User: The target is an HPt (histidine-containing phosphotransfer) domain-containing protein from Lachnospiraceae, possibly just one domain of it: MSELLDKCKAYGADVTGAMERFMDDEELYEMCLEQFADDPGFAGLEKAVGEKQYKEAFEHAHALKGVAGNLGLTPLFEAVCELVEPLRAEDYSNIDAEYARIEEERERLNKLIGR

The starting antibody Fv is: VH: DVQLQESGPSLVKPSQTLSLTCSVTGDSITSDFWSWIRKFPGNRLEYMGYVDHYGWAVYNPSLKSRISITRDTSKNQYYLDLNSVTTEDTATYYCANDDLDYWGQGTLVTVSA VL: DIVLTQSPATLSVTPGNSVSLSCRASQSIRRALHWYQQKSHESPRLLIKAASTLHSGIPSRFSGSGSGTDFTLSINSVETEDFGMYFCQQNLSQIKTFGGGTKLEIK

A model of the two together, with the target as the first chain:
């Protein structure tokens, strides 16, 4: 088991579920993690929230949810869900705080992959 | 508004594959996650899985060796295949979006010899 | 997996009275809980999003409260069209789960 997978487990990722989906290909998984850290949806979400374009923010957040789930990144997946749910309900009263949780988890992802 | 409609056979024999289609109108299938849910006799609901924005599927572990969820973006449809069915798979099958606020009307599928 | 336990299983009420339905999660799901109504021969209908947000078109006599593990659906002054099944559902994990349901019936 690679050092990266041990770090993912310590982070709280569902490594078992992710490896099943990735057919135990650790190299592919690591590559997908690095690509996800650079996913343009993060910048798109930041911009949409900052400009109060909440329908656009929903679209970016919802796409990030899918990738985070497929990679087994449970803490990030849950943070994204906590933003997606209010956005879908059109309840924008706490959006900045909910978005800030995603930035916290993005920073943890960056540390996970050595950035 | 989004509308979903299930279609497929209402009777399937044991050991066969149950195949259903969900037709989506009012939105592009690439704009949401799309789910399959079933309701057993006795009112128990089971979430079966979803297909995401990119066509990747995530399945309930209780079904993972038997289930496939796929889509065809040109037809704006997504599909359920459930292999090796038994009478315990008799249920009303629903398609729904990710938030489960838009549901199809449901289709009863009976598994019987 | 996250188990949702609903109580009571059946609730008999005279129209005009108010009721509360309980949903308990086996672990914290924060506010990621939804409430659904399902009448005979109909699809589930979303009532409450995110524990407390009333879905568009749902009468204001419905309300939701709670966070973490304990959630309540309240119906003030039950009307005859309110009888049927009520389900809670968690939306925090990839594989969503439902409660076993509460049947609301006329007393």
């Amino acid at each position: 088991m690679s050092e990266l997978l041990d770090k993912c487990k310590a982070y709280g990722a569902d490594v078992t579920g992710a490896m099943e989906r990735f057919m135990d290909d650790e190299e592919l998984y690591e590559m997908c993690l690095e690509q996800f850290a650079d996913d343009p949806g993060f910048a798109g979400l930041e911009k949409a929230v900052g400009e109060k374009q909440y329908k656009e923010a929903f679209e970016h957040a919802h796409a990030l949810k899918g990738v985070a789930g497929n990679l087994g990144l449970t803490p990030l997946f849950e943070a994204v869900c906590e933003l997606v749910e209010p956005l879908r309900a059109e309840d924008y009263s706490n959006i900045d705080a909910e978005y800030a949780r995603i930035e916290e988890e993005r920073e943890r992802l960056n540390k996970l992959i050595g950035r | 508004d989004v509308q979903l409609q299930e279609s497929g056979p209402s009777l399937v024999k044991p050991s066969q594959t149950l195949s259903l289609t969900c037709s989506v109108t009012g939105d592009s299938i690439t704009s949401d996650f799309w789910s399959w849910i079933r309701k057993f006799p006795g009112n128990r609901l089971e979430y079966m899985g979803y297909v995401d924005h990119y066509g990747w599927a995530v399945y309930n572990p209780s079904l993972k060796s038997r289930i496939s969820i796929t889509r065809d973006t040109s037809k704006n449809q997504y599909y359920l295949d459930l292999n090796s069915v038994t009478t315990e798979d008799t249920a009303t099958y629903y398609c729904a979006n990710d938030d489960l606020d838009y549901w199809g009307q449901g289709t009863l599928v009976t598994v019987s010899a | 997996d996250i188990v949702l336990t609903q109580s009571p299983a059946t609730l008999s009420v005279t129209p005009g009275n108010s009721v509360s339905l309980s949903c308990r999660a086996s672990q914290s799901i924060r506010r990621a809980l939804h409430w659904y109504q399902q009448k005979s021969h109909e699809s589930p209908r979303l009532l409450i999003k995110a524990a407390s947000t009333l879905h568009s078109g749902i009468p204001s006599r419905f309300s939701g409260s709670g966070s973490g593990t304990d959630f309540t659906l309240s119906i003030n002054s039950v009307e005859t069209e309110d009888f049927g099944m009520y389900f809670c559902q968690q939306n925090l994990s990839q594989i969503k789960t439902f409660g076993g349901g509460t049947k609301l019936e006329i007393k």

Where does it sit?

Model: On a largely helical surface. Residues marked HC or LC belong to the antibody's heavy or light chain, the rest to the target, and numbering is sequential along each chain. The HC covers His62, Lys65, Gly66 and Asn70, while the LC faces acidic Glu78, Glu82 and Glu85. Every structure and binding effect here is computed, and none is measured.

User: The first round is LC N91S. LC Asn91 hydrogen-bonds to Glu85 and rests against it. What happens?

Model: The swap is predicted to weaken binding. The shorter serine hardly reaches Glu85, probably explaining the loss, and contacts with His62 and Glu78 slip elsewhere.

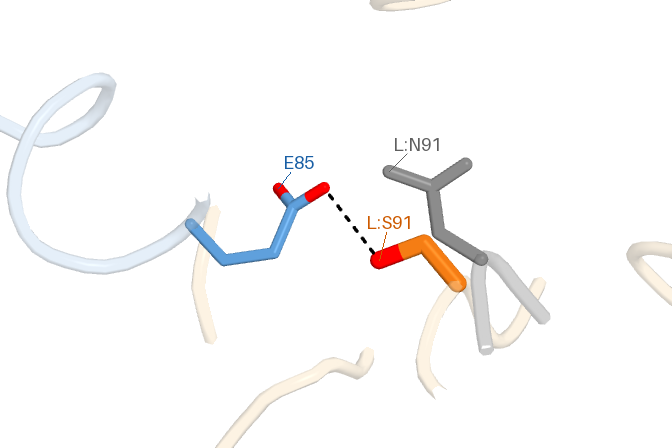
LC N91S beside Glu85, with the old side chain gray, the new one orange and target residues blue. These views use one predicted model apiece and draw its polar contacts as dashes; only those that persist from model to model count as bonds in the text.

User: What about HC Y54L + LC L92F? HC Tyr54 touches Val67, and LC Leu92 touches Glu78.

Model: The pair is predicted to be severely damaging. No reliable binding pose emerges, and either swap could be responsible.

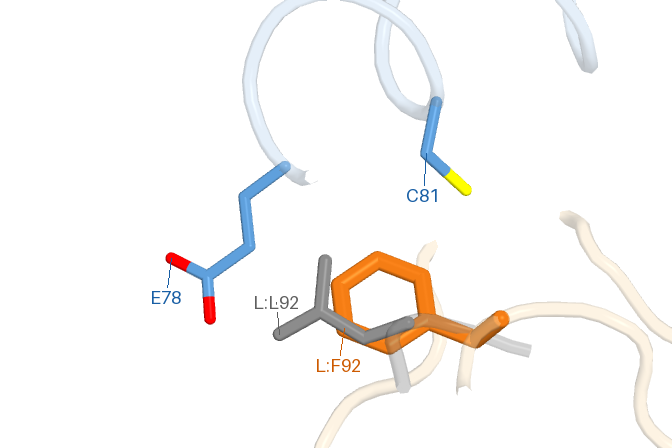
LC L92F with the target's Glu78 and Cys81.

User: And LC L92Y alone, changing that same contact with Glu78?

Model: It is predicted to weaken binding sharply, again leaving no dependable pose. An aromatic ring may be too bulky here.

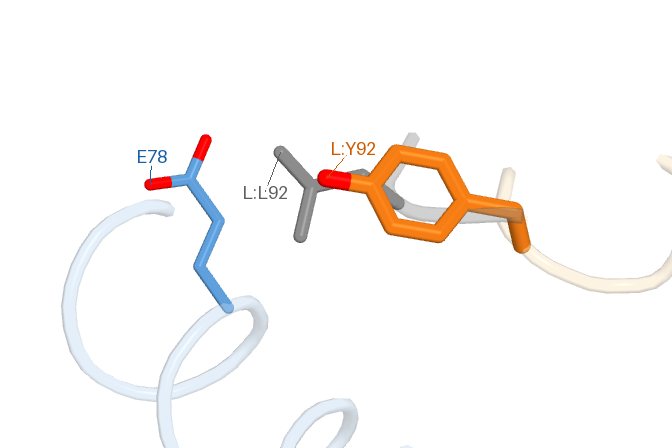
LC L92Y next to the target's Glu78.

User: Next is HC W56I + LC N91S. HC Trp56 lies against Asn70, and LC Asn91 bonds to Glu85.

Model: This is predicted to be damaging. The antibody shifts: HC Ile56 meets Phe22, LC Ser91 makes a backbone hydrogen bond with Lys65, and HC Phe33 leaves His62 and Lys65. Two smaller side chains may hold the original placement less well.

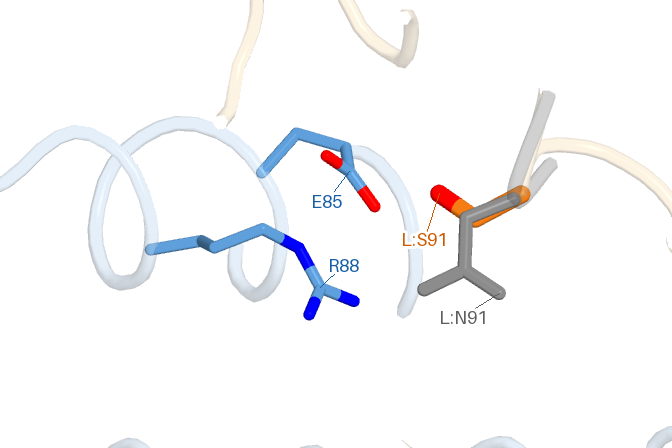
LC N91S with Glu85 and Arg88, the old binder overlaid on the new pose.

User: How does HC H53F + LC K96Y fare? HC His53 touches and hydrogen-bonds to His62, while LC Lys96 sits near the like-charged Lys65.

Model: Binding is predicted to weaken greatly, with no trustworthy pose. Any relief of charge repulsion seems outweighed, but this round cannot say by which swap.

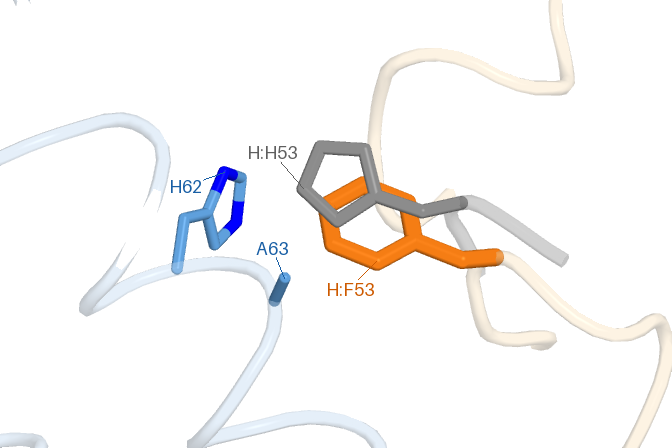
HC H53F with the target's His62 and Ala63.

User: Take HC W56Y + LC H34G. HC Trp56 contacts Asn70, and LC His34 hydrogen-bonds to Glu85.

Model: The combination is predicted to be tolerated, about level with the start, which remains the incumbent. The pose moves, putting HC Tyr56 on Cys32 and leaving LC Gly34 without a lasting contact. New interactions with Gln35 and Asp39 may offset those lost at His62.

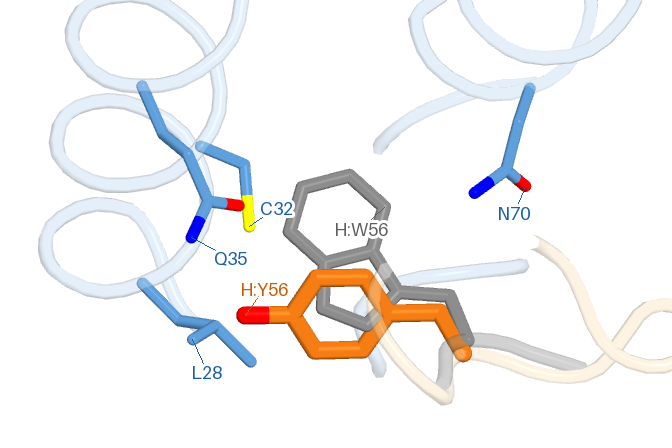
HC W56Y with Leu28, Cys32, Gln35 and Asn70, the old binder overlaid on the new pose.

User: What of HC F33W + LC S93L? HC Phe33 lies across His62, Lys65 and Gly66, and LC Ser93 grazes Phe77.

Model: Together they are predicted to be highly damaging, and no convincing pose forms. Both add bulk, so crowding at either position is plausible.

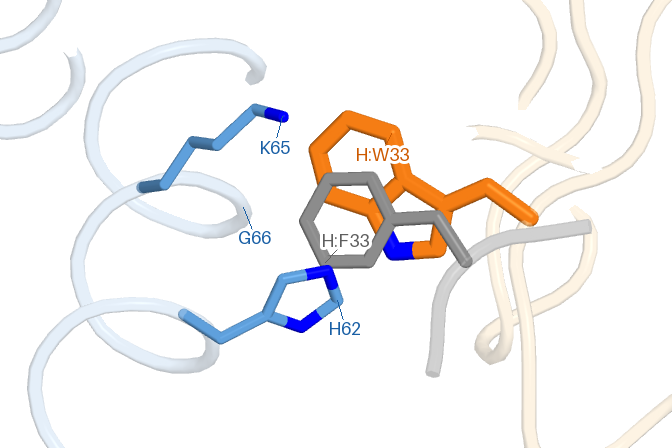
HC F33W with the target's His62, Lys65 and Gly66.

User: Now LC R30K + LC N91S. LC Arg30 forms a salt bridge with Glu82 near the like-charged Arg101, and LC Asn91 bonds to Glu85.

Model: This pair is predicted to strengthen binding and becomes the incumbent. LC Lys30 keeps arginine's contacts, and LC Ser91 hydrogen-bonds to Glu85 this time. Since the serine alone is unfavorable, the lysine seems to matter, perhaps only in combination. The contacts don't explain the gain.

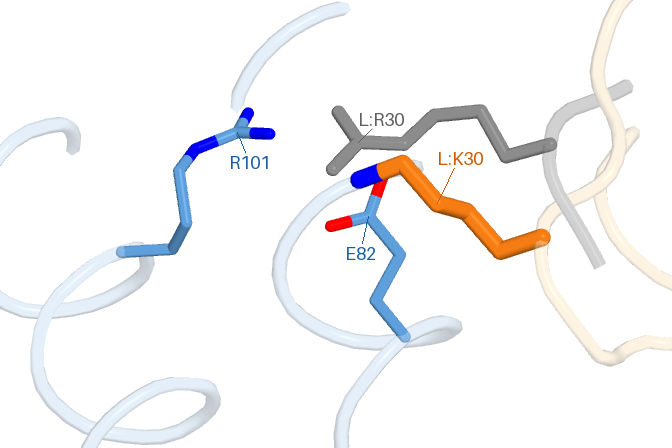
LC R30K with the target's Glu82 and Arg101.

User: On that incumbent, HC Trp56 touches Arg21 and Asn70. What does HC W56I do?

Model: A large weakening of binding is predicted, with no credible pose. Isoleucine probably cannot replace the broad face of the ring.

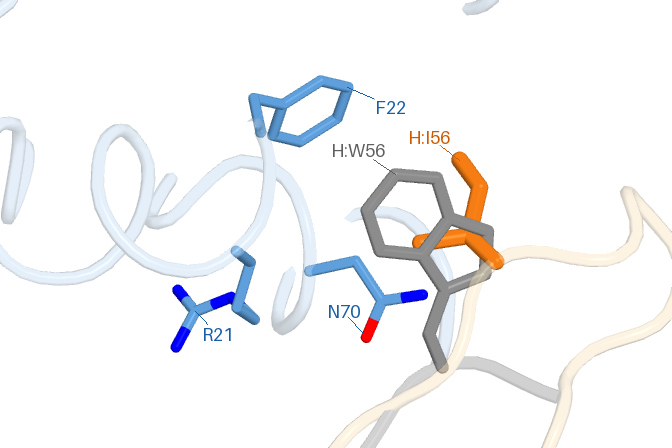
HC W56I with the target's Arg21, Phe22 and Asn70.

User: How about HC H53Y + LC A32L? HC His53 hydrogen-bonds to His62, and LC Ala32 only brushes Glu85.

Model: They are predicted to be advantageous, and both join the incumbent. HC Tyr53 keeps the bond and presses against His62 and Ala63, while LC Leu32 reaches Cys81, Glu82 and Glu85. Fuller packing likely outweighs losing the LC Ser91 hydrogen bond and the HC Trp56 contact with Arg21, though neither swap can take the credit alone.

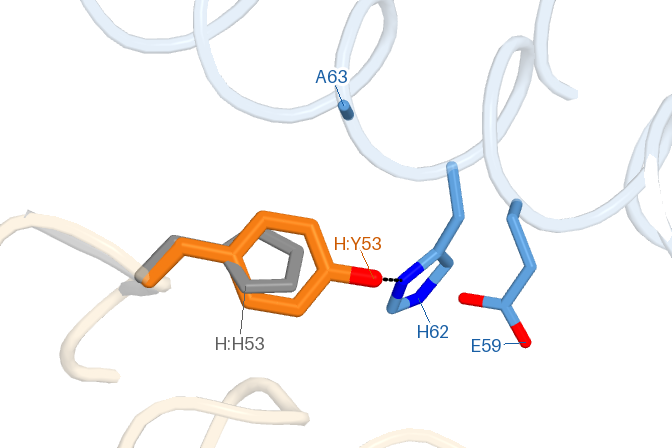
HC H53Y with the target's Glu59, His62 and Ala63.

User: Then HC D32F + LC L92F. HC Asp32 skims His62, and LC Leu92 still rests on Glu78.

Model: These swaps are predicted to be very damaging, yielding no reliable pose. That fits the earlier trouble with rings at LC 92, although HC D32F may contribute.

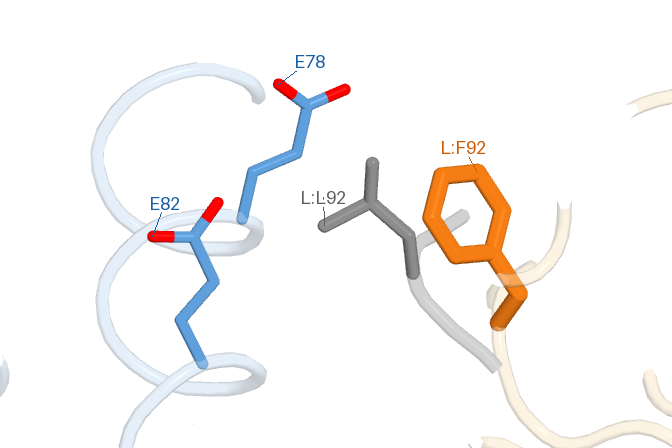
LC L92F with the target's Glu78 and Glu82.

User: And LC L92I, against the same Glu78?

Model: It is predicted to weaken binding. Isoleucine still touches Glu78, so the contacts offer no explanation. Its branch nearer the backbone may fit less well.

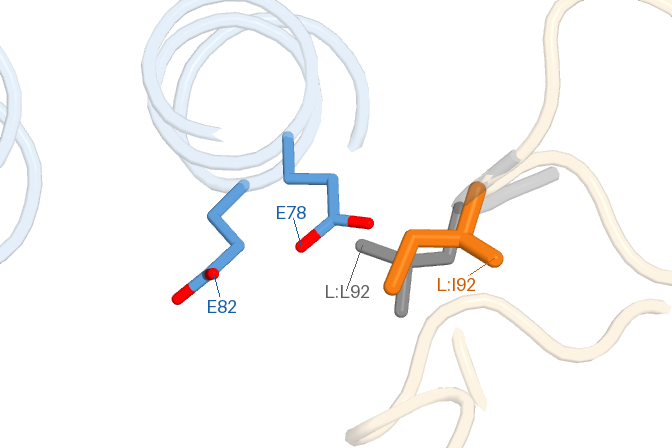
LC L92I with the target's Glu78 and Glu82.

User: Consider HC W56E + HC D98N. HC Trp56 lies on Asn70. HC Asp98 touches and hydrogen-bonds to His62, with salt bridges to Lys65 and Arg88.

Model: The predicted effect is severely damaging, with no pose worth trusting. One swap removes a ring and the other a charge paired with two basic residues, so either could be the cause.

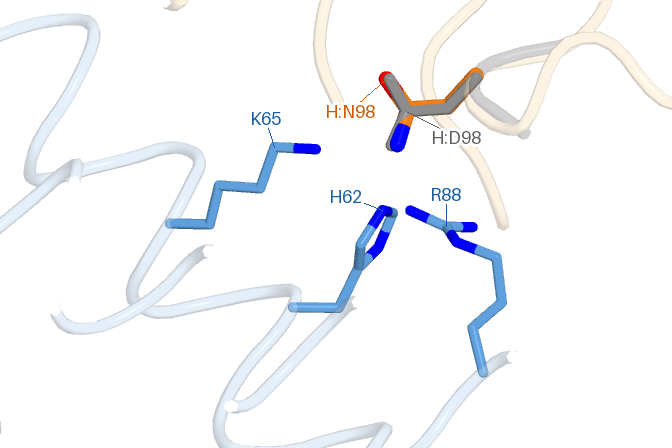
HC D98N with His62, Lys65 and Arg88, the variant overlaid on the earlier design's pose.

User: What about HC D99G? HC Asp99 packs and forms a salt bridge with Arg88, and sits near the like-charged Glu85.

Model: This swap is predicted to strengthen binding greatly, making a new incumbent. Glycine scarcely touches Arg88. Removing an acid beside Glu85 may be worth more than the salt bridge, or glycine may let the loop settle. HC Asp98 now lies near Glu85, so some repulsion remains, but LC Lys49 no longer sits close to the like-charged Arg88.

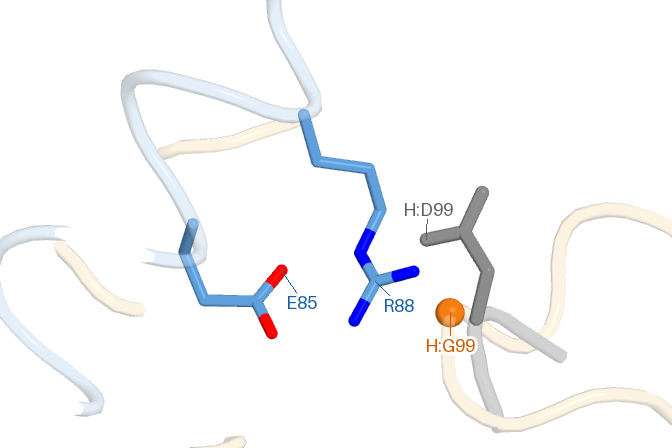
HC D99G with the target's Glu85 and Arg88.

User: And LC S93G, where the serine just grazes Phe77?

Model: It is predicted to be tolerated, with no real change, so the incumbent stays. Glycine grazes Phe77 too, suggesting the hydroxyl adds little.

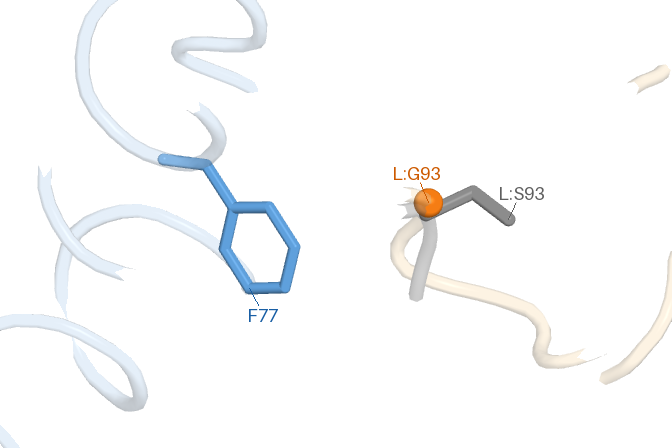
LC S93G beside the target's Phe77.

User: Next, HC Y53I + LC T53E. HC Tyr53 bonds to His62 and packs against it and Ala63, while LC Thr53 touches Ala89.

Model: Predicted binding is about unchanged, and neither swap is kept. HC Ile53 retains only Ala63, and HC Asp98 loses its packing against His62. LC Glu53 touches Ala89 and Asp91, where like charges may cancel the added contact.

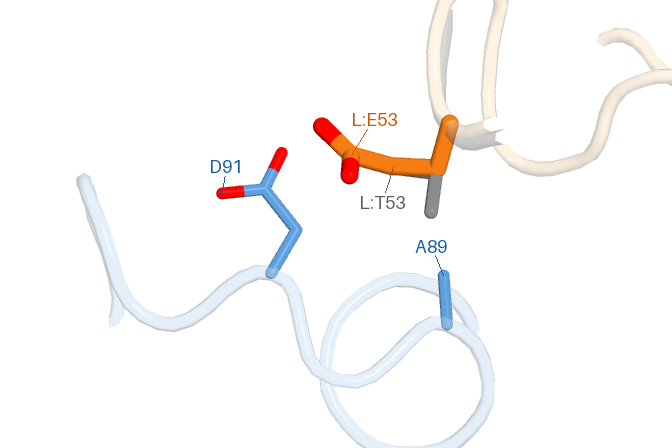
LC T53E with the target's Ala89 and Asp91.

User: What does HC Y53F do to those contacts with His62 and Ala63?

Model: It is predicted to be neutral, and the incumbent stands. Phenylalanine packs against both without the hydrogen bond, which therefore looks dispensable, and HC Asp98 again loses its packing against His62. This points to LC K96Y in the earlier pairing with HC H53F, though the background differs.

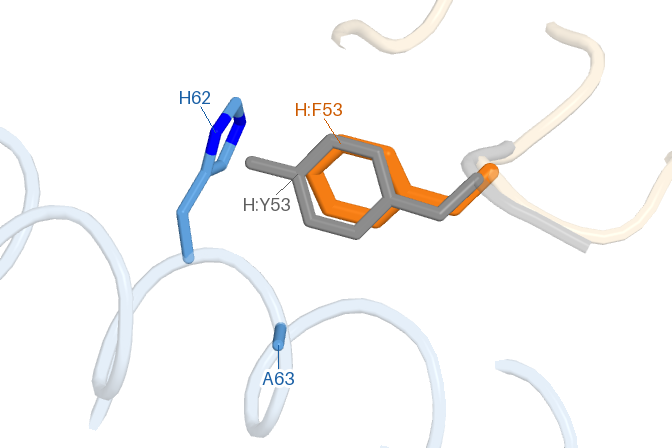
HC Y53F with the target's His62 and Ala63.

User: Which design is best overall?

Model: The one carrying HC H53Y + HC D99G + LC R30K + LC A32L + LC N91S. It is predicted to bind far more strongly than the start, with a confidently modelled interface: VH: DVQLQESGPSLVKPSQTLSLTCSVTGDSITSDFWSWIRKFPGNRLEYMGYVDYYGWAVYNPSLKSRISITRDTSKNQYYLDLNSVTTEDTATYYCANDGLDYWGQGTLVTVSA VL: DIVLTQSPATLSVTPGNSVSLSCRASQSIKRLLHWYQQKSHESPRLLIKAASTLHSGIPSRFSGSGSGTDFTLSINSVETEDFGMYFCQQSLSQIKTFGGGTKLEIK

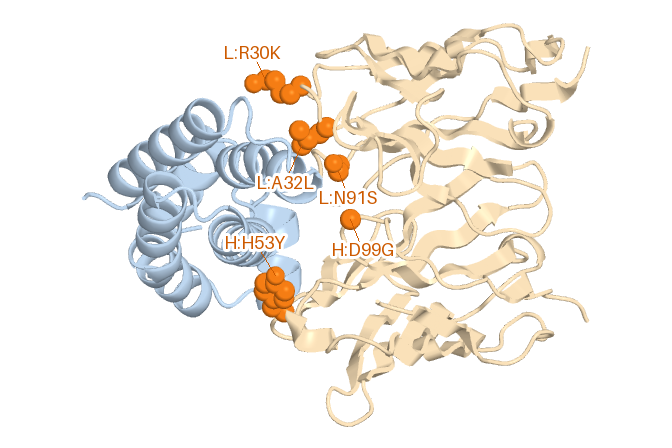
The final complex, with the target pale blue, the binder pale orange and side chains that differ from the start as orange spheres.

User: So what does this target want from a binder?

Model: Around His62, the predictions favor keeping HC Phe33 across His62, Lys65 and Gly66, and acidic HC Asp98 paired with Lys65 and Arg88, though both are only varied in pairs. HC 53 accepts tyrosine or phenylalanine, and HC 56 suits a broad ring, with tryptophan resting on Asn70. The clearest single gain is glycine replacing the acid at HC 99, near Glu85.

Along the acidic face, they favor basic LC Lys30 at Glu82 alongside LC Ser91, with LC Arg31 pairing with Asp91 and Glu98. Leucine suits LC 92 and, introduced with HC Tyr53, LC 32. They disfavor aromatics or isoleucine at LC 92, isoleucine at HC 56, and LC N91S on its own.